# Side-chain chemistry of a minibinder against a SleB domain

A surface that mixes acidic, basic and aromatic side chains poses a problem of compensation: a binder must cover nonpolar area while replacing the water it strips from polar groups. The site studied here was such a surface, on a cell wall hydrolase SleB domain-containing protein from Bacillota. All structures and binding effects described were predicted by computation, and none was measured in the laboratory.

Target sequence: MATYGEPIANKGKDKWDLSEFKGRDSVDLLARMIYSEAEGEEYVGKQGVAHVAKNRKADGRFGETYEEVLLAESQFEGMTTKRAREPDLGSQAWKESLSIASNMAKQHNPIGNRLYFLPNKPKSSKAKDILQLGNHWFFNY

Starting minibinder, 65 residues: GEDEENVVPEGEYSDEEIEKYIEYMKKKYPPFKPLADVMTKEQAIEYVRRRMGGRFRKFVKENLQ

The two are predicted to dock like this:
């Protein structure tokens, strides 16, 4: 039986050395990303963050697999944290993150085709289709 | 420690040096440009300072040493 969220050591001196995540199940990687990026968000906010990864995969410019998309340097800061490496498996936030990750094909997509999110409202007219869910601002460029 | 292992010392690099790194990142890594373009200069600096890692260290070796 696959076990999701098992502790992953950070062996590098670079927080963006995510090599220990490589080869892992896409559901595991997605759940860790959602948890680390959106642990404090409502369910719809977790769905939003999850769908950025799905939209990026479909787009192709960010990687062709969830592994490539999620492990890209400078894209998902949460993946560099202890929250991603050692999630609290008993928490409601982890259970929600895993539920979303394990059923992406049928998950509600609250952000449409948006490819980006930031913790602050974008300040440029170049940001299109701006949508706030909780503490995240989703948009296109 | 979790984040201590990979931390670039805060304040070791000036805002001007971070701005140079932002311009480097915008050119070298296409997915970064849209994020940088929609933030104020101050927001982009803070965003980057929280995300400095291997690409930053490569930039330093190639451009600041």
């Amino acid at each position: 039986m696959a076990t999701y969220g098992e502790p992953i050591a950070n062996k590098g001196k670079d927080k963006w050395d995510l090599s220990e995540f490589k080869g892992r199940d896409s559901v595991d990687l997605l759940a860790r990303m959602i948890y680390s990026e959106a642990e404090g968000e409502e369910y719809v906010g977790k769905q939003g963050v999850a769908h950025v990864a799905k939209n990026r995969k479909a787009d192709g410019r960010f990687g062709e697999t969830y592994e490539e998309v999620l492990l890209a340097e400078s894209q998902f800061e949460g993946m560099t944290t202890k929250r991603a490496r050692e999630p609290d498996l008993g928490s409601q936030a982890w259970k929600e993150s895993l539920s979303i990750a394990s059923n992406m094909a049928k998950q509600h997509n609250p952000i449409g085709n948006r490819l980006y999110f930031l913790p602050n409202k974008p300040k440029s007219s170049k940001a299109k289709d701006i949508l706030q869910l909780g503490n995240h601002w989703f948009f296109n460029y | 420690g979790e984040d201590e292992e990979n931390v670039v010392p805060e304040g070791e690099y000036s805002d001007e040096e971070i701005e140079k790194y932002i311009e480097y990142m915008k050119k070298k890594y296409p997915p970064f440009k849209p994020l940088a373009d929609v933030m104020t200069k101050e927001q982009a600096i803070e965003y980057v300072r929280r995300r400095m890692g291997g690409r930053f260290r490569k930039f330093v070796k190639e451009n600041l040493q």

Each design was compared with its parent, the best sequence up to that point. Mutations always refer to the binder. The starting design could not be placed reliably on the target.

## 1. D3->H + D37->E

An aspartate in the binder's N-terminal loop became histidine, and one in helix 2 became glutamate. Neither had defined contacts. The design ranked worse and was discarded. Its placement remained uncertain, leaving no structural explanation.

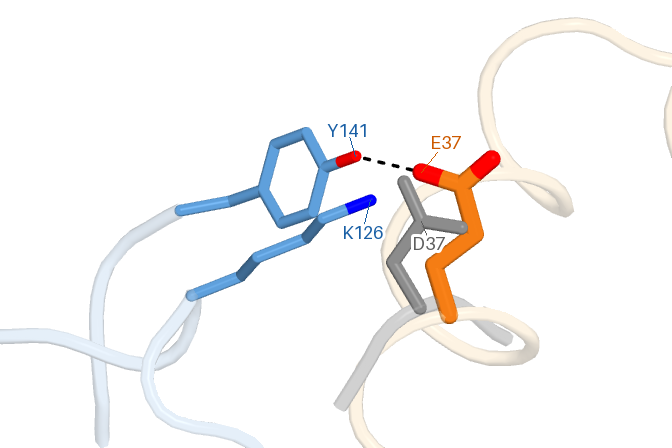
D37->E near target K126 and Y141, with the old side chain in gray, the new one in orange and target residues in blue. Each close-up shows one of several predicted models, with close polar atoms joined by dashes; the text counts only contacts that most of the models share.

## 2. P34->W + V38->L

Both mutations enlarged nonpolar residues of helix 2 that had no established partners. The predicted effect was negative, and the parent was kept. The added bulk brought no dependable binding mode.

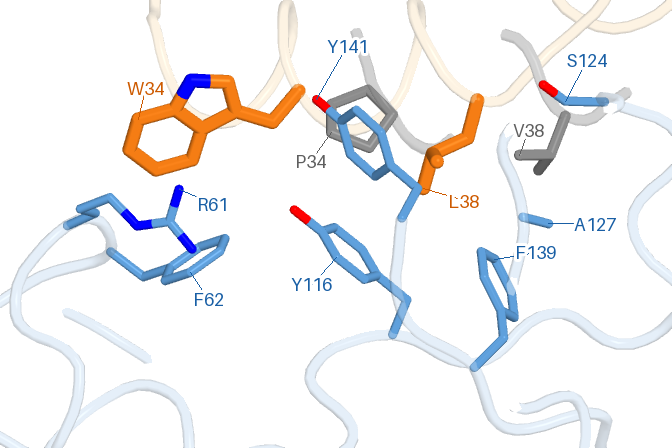
P34->W + V38->L with target F62, Y116, F139 and Y141.

## 3. N6->D + D37->N

This pair added a negative charge to the N-terminal loop and removed one from helix 2, at positions with no assigned contacts. Predicted affinity was lower, so neither was retained. The complex was again too uncertain to interpret.

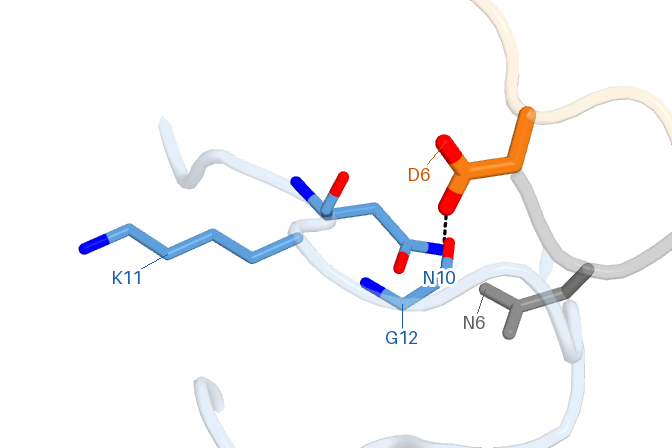
N6->D near target N10, K11 and G12, with the old binder laid onto the new pose.

## 4. V38->F + R57->N

An aromatic ring entered helix 2 and helix 3 lost a positive charge, where the parent had no known partners. The design ranked worse and was set aside, still without a trustworthy orientation.

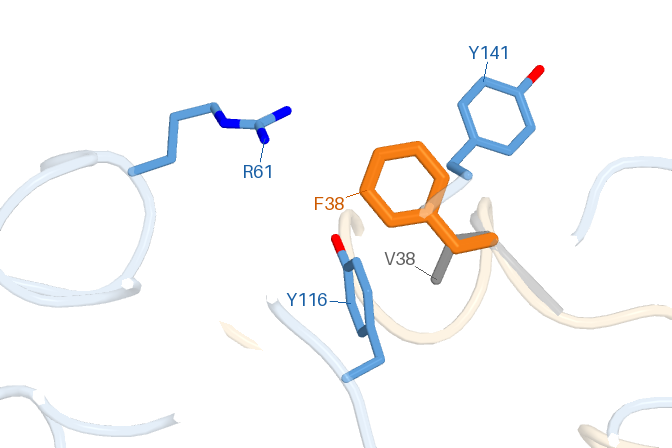
V38->F near target R61, Y116 and Y141, with the old binder superposed on the new pose.

## 5. T40->D + Y47->N

T40 lay in the loop between helices 2 and 3, and Y47 within helix 3. Neither had defined contacts. Predicted affinity was far higher, and this design became the parent.

The binder now had a defined position, with D40 forming a salt bridge to target K123 and N47 just grazing target P119. The charge pair plausibly anchored the loop, although this comparison could not separate the two mutations.

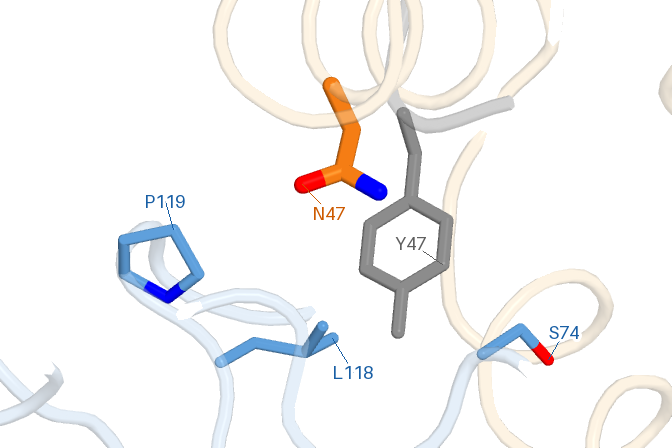
Y47->N with target S74, L118 and P119.

## 6. D3->N + R51->N

Binder D3 had rested on target T81 and hydrogen-bonded to the backbone of K82. R51, in helix 3, had formed a salt bridge with target E37 and lain against P119. The predicted effect was strongly negative, and the parent stood.

The binder shifted. N3 made no lasting contact, while N51 met target E77 and made a backbone hydrogen bond to W16. Binder E5 lost its salt bridge to target K15, and binder K33 approached the like-charged target K126. The lost charge pairs probably outweighed the new contacts.

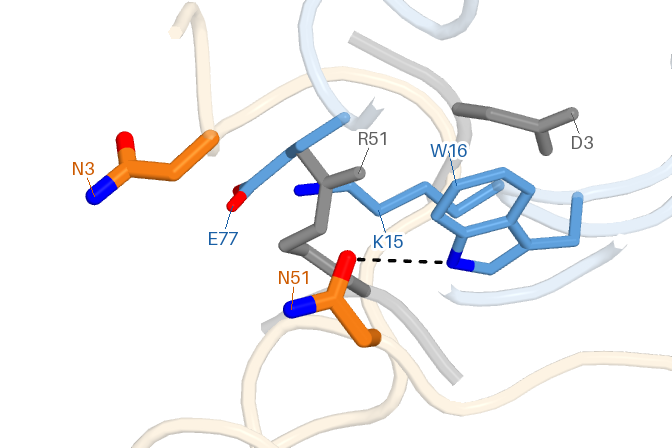
D3->N + R51->N with target K15, W16 and E77, the old binder overlaid on the new pose.

## 7. N6->Y + G54->V

Binder N6 had hydrogen-bonded to target T80, and G54 in helix 3 had brushed target W16. The design ranked far worse and was dropped. It no longer docked convincingly, perhaps because a larger side chain crowded either position.

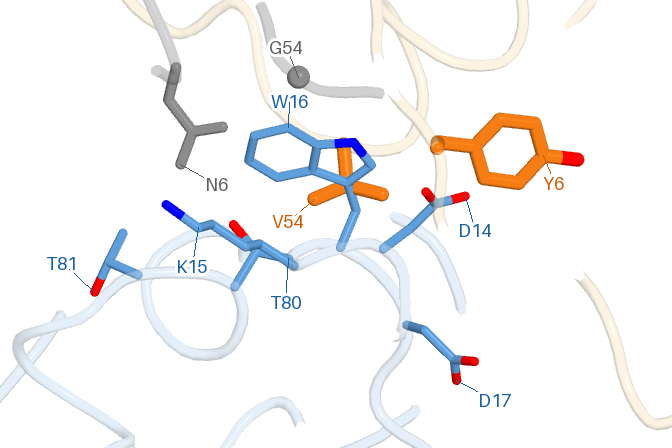
N6->Y + G54->V, laid onto the parent's pose, with target K15, W16, T80 and T81.

## 8. F32->V + G54->N

F32 in helix 2 had leaned on target S74, while G54 had only slight contact with target W16. Predicted affinity was much lower, and the parent remained. No reliable complex emerged. Losing the ring may have weakened packing, or position 54 may have needed glycine, but neither idea was tested alone.

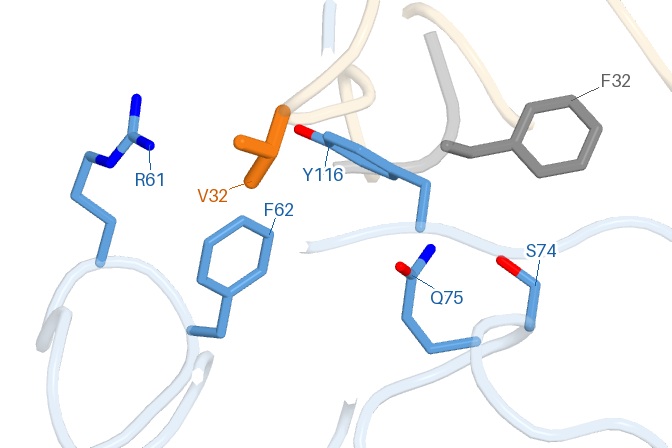
F32->V, superposed on the parent's pose, with target F62, S74, Q75 and Y116.

## 9. P31->N + P34->V

Two prolines of helix 2 were replaced. P31 had contacted target Q75, including through a backbone hydrogen bond, and P34 had sat against target Y116 and Y141. The predicted effect was positive, and both mutations were carried forward.

N31 preserved the Q75 interactions and also reached target F62, while V34 kept both tyrosines. Binder R51 lost contact with target P119, and binder K58 its packing against target D14. The extra contact or a less constrained backbone may have helped, but the credit belonged to the pair.

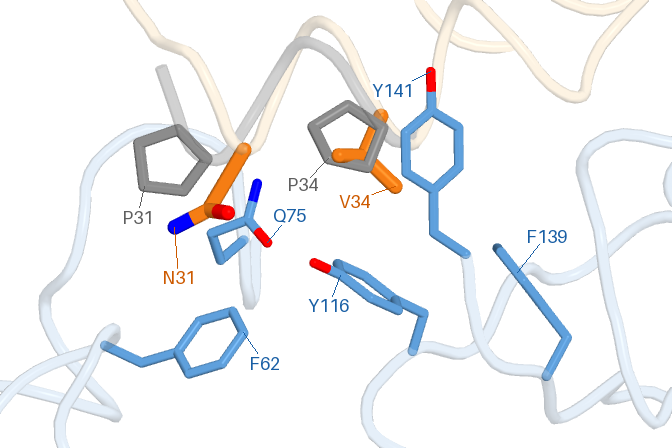
P31->N + P34->V with target F62, Q75, Y116, F139 and Y141.

## 10. N6->Y

Tyrosine was introduced alone in place of the loop asparagine that had hydrogen-bonded to target T80. The design ranked far worse and was not kept.

Y6 instead lay against target K15 and hydrogen-bonded to it. The binder moved, and its E5 lost the salt bridge to that lysine. The bulky ring apparently rearranged the loop at the cost of a charge pair, and may also have contributed to the result of design 7.

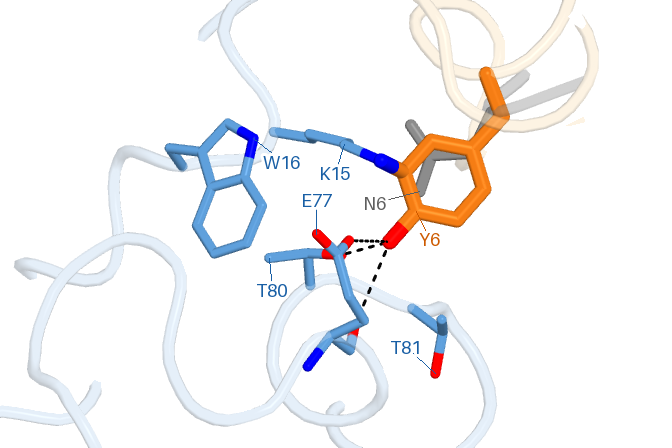
N6->Y with target K15, W16, T80 and T81.

## 11. M52->N

M52 in helix 3 had lain against target E77. With asparagine there, predicted affinity was far lower, and the parent was unchanged.

N52 held no persistent contact with the target. Methionine's long, flexible side chain probably covered the nonpolar stem of the glutamate in a way that a short amide could not.

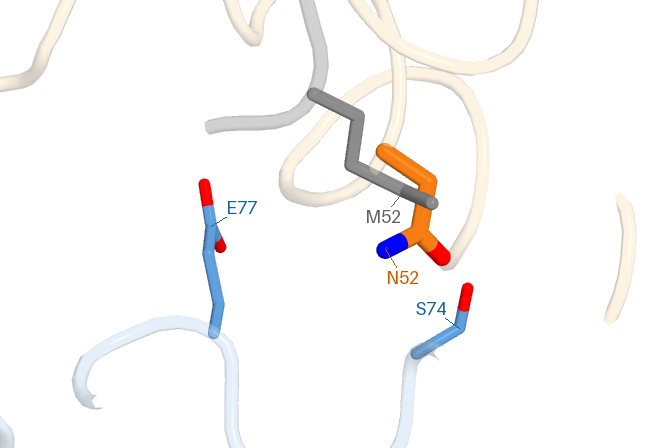
M52->N with target S74 and E77.

## 12. N31->D + L35->E

Two acids entered helix 2, where N31 had engaged target F62 and Q75, and L35 had covered target Y116 and L118. The predicted effect was strongly negative, so both were discarded. The orientation became uncertain. Burying carboxylates against nonpolar groups is costly, which could explain the loss.

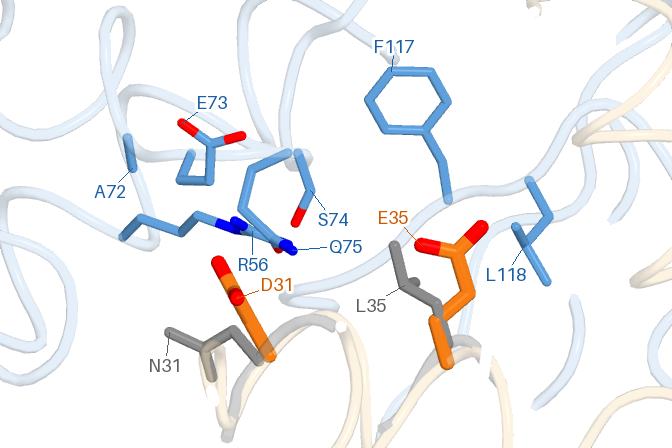
N31->D + L35->E, laid onto the parent's pose, with target R56, E73, Q75, F117 and L118.

## 13. V38->N + N47->I

Binder V38 had nestled among target P122, K126, A127, F139 and Y141, its backbone hydrogen-bonded to those of K123 and S124. N47 had scarcely reached target P119. The design ranked far worse and was abandoned.

It could not be placed with confidence. A polar amide in the valine's largely nonpolar pocket was the likelier cause, though the isoleucine could not be excluded.

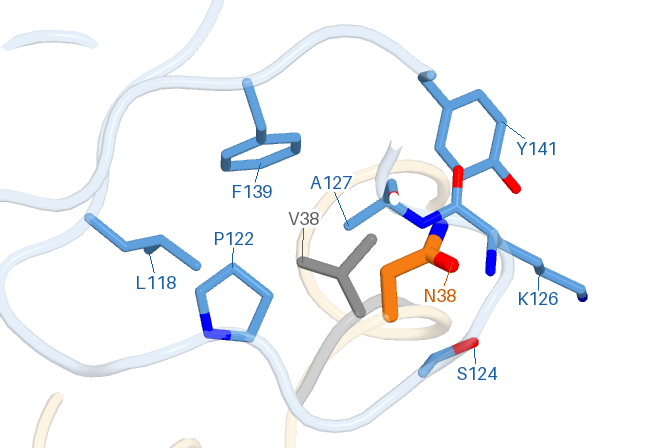
V38->N, overlaid on the parent's pose, with target P122, K126, A127, F139 and Y141.

## 14. N6->L + D37->S

Binder N6 had hydrogen-bonded to target T80, and D37 had both contacted and hydrogen-bonded to target Y141. Predicted affinity was much lower, and the parent was retained. No dependable binding mode remained. Leucine's side chain cannot hydrogen-bond and serine has a shorter reach, so either mutation could have been responsible.

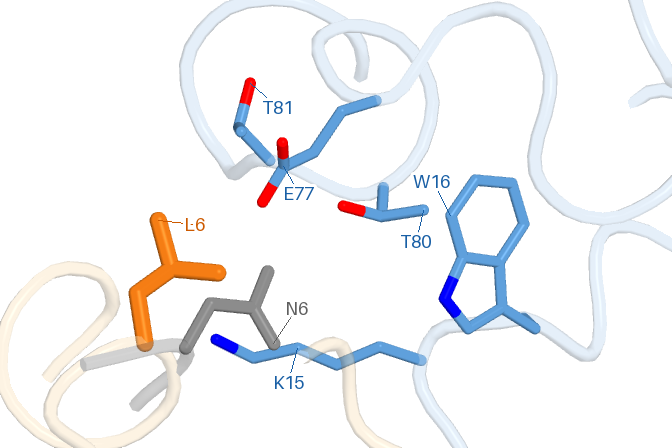
N6->L with target K15, W16, T80 and T81.

## 15. N47->Y

The starting tyrosine was restored in helix 3, where asparagine had only grazed target P119. The design ranked better and became the parent.

Y47 spread across target L118 and P119, a nonpolar patch suited to an aromatic ring. Binder D40 gained packing against target K123 and binder Q43 a hydrogen bond to target N120, although binder L35 left target Y116. In hindsight, T40->D had probably driven the gain in design 5.

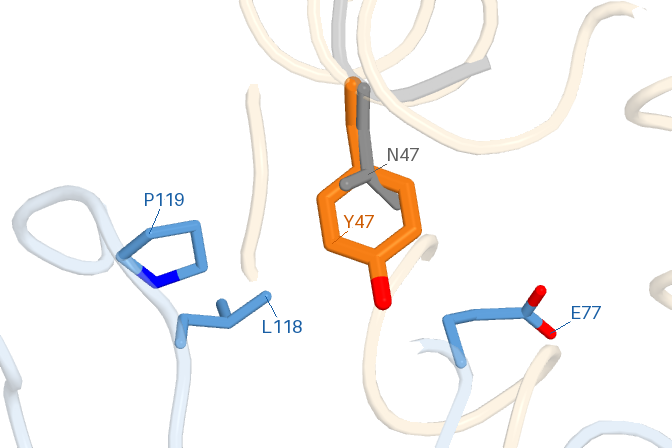
N47->Y with target E77, L118 and P119.

## 16. Y47->K + R55->I

In helix 3, Y47 had covered target L118 and P119, while R55 had lain on target W16 and formed salt bridges with E73 and E77. The predicted effect was strongly negative, and the parent was kept.

K47 left the nonpolar patch to pair with target E77, and I55 retained only target W16. Binder D37 gained a salt bridge to target K126, but hydrogen bonds from binder Y29 to target E73 and binder N31 to target R56 disappeared. The new charge pairs apparently could not replace the ring's packing and the arginine's interactions.

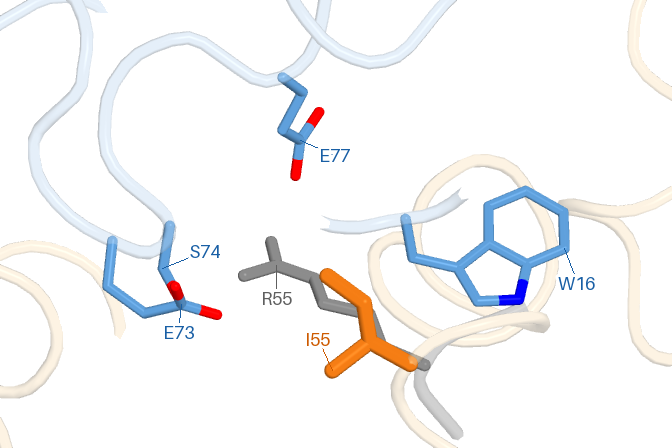
R55->I with target W16, E73, S74 and E77.

## What the predictions favored

Design 15 was the best overall. It differed from the start by P31->N + P34->V + T40->D, ranked far better, and had a confidently predicted interface.

Its sequence was: GEDEENVVPEGEYSDEEIEKYIEYMKKKYPNFKVLADVMDKEQAIEYVRRRMGGRFRKFVKENLQ

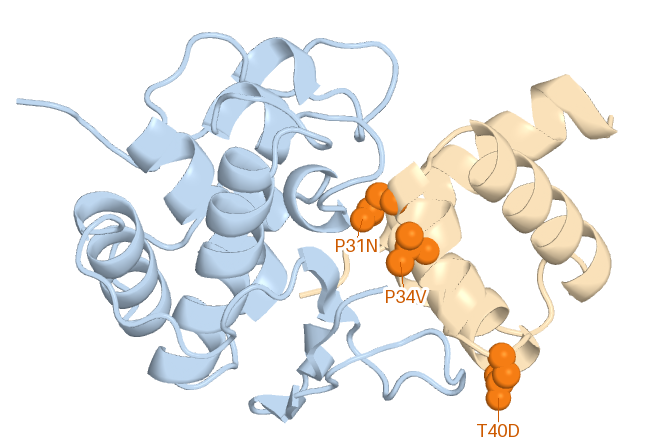
The final complex, with the target in pale blue, the binder in pale orange and side chains that differ from the start as orange spheres.

The predictions favored a nonpolar center. Binder V34, L35, V38 and Y47 covered the target's strand residues Y116, L118 and F139 and the neighboring P119, P122 and Y141, while binder M52 lay against target E77. Tyrosine at 47 and methionine at 52 each outperformed asparagine in direct comparisons.

Around this center, the models favored complementary charges: acidic binder E5 and D40 against target K15 and K123, and basic binder R51, R55 and K58 against target E37, E73/E77 and D14, respectively. Binder D3, N31, D37 and Q43 supplied hydrogen bonds.

The changes to avoid were a bulky residue at binder position 6 and a short polar one at 47 or 52. Paired mutations also cautioned, less conclusively, against polar groups at 35 or 38, replacing G54, and removing the arginines at 51 and 55.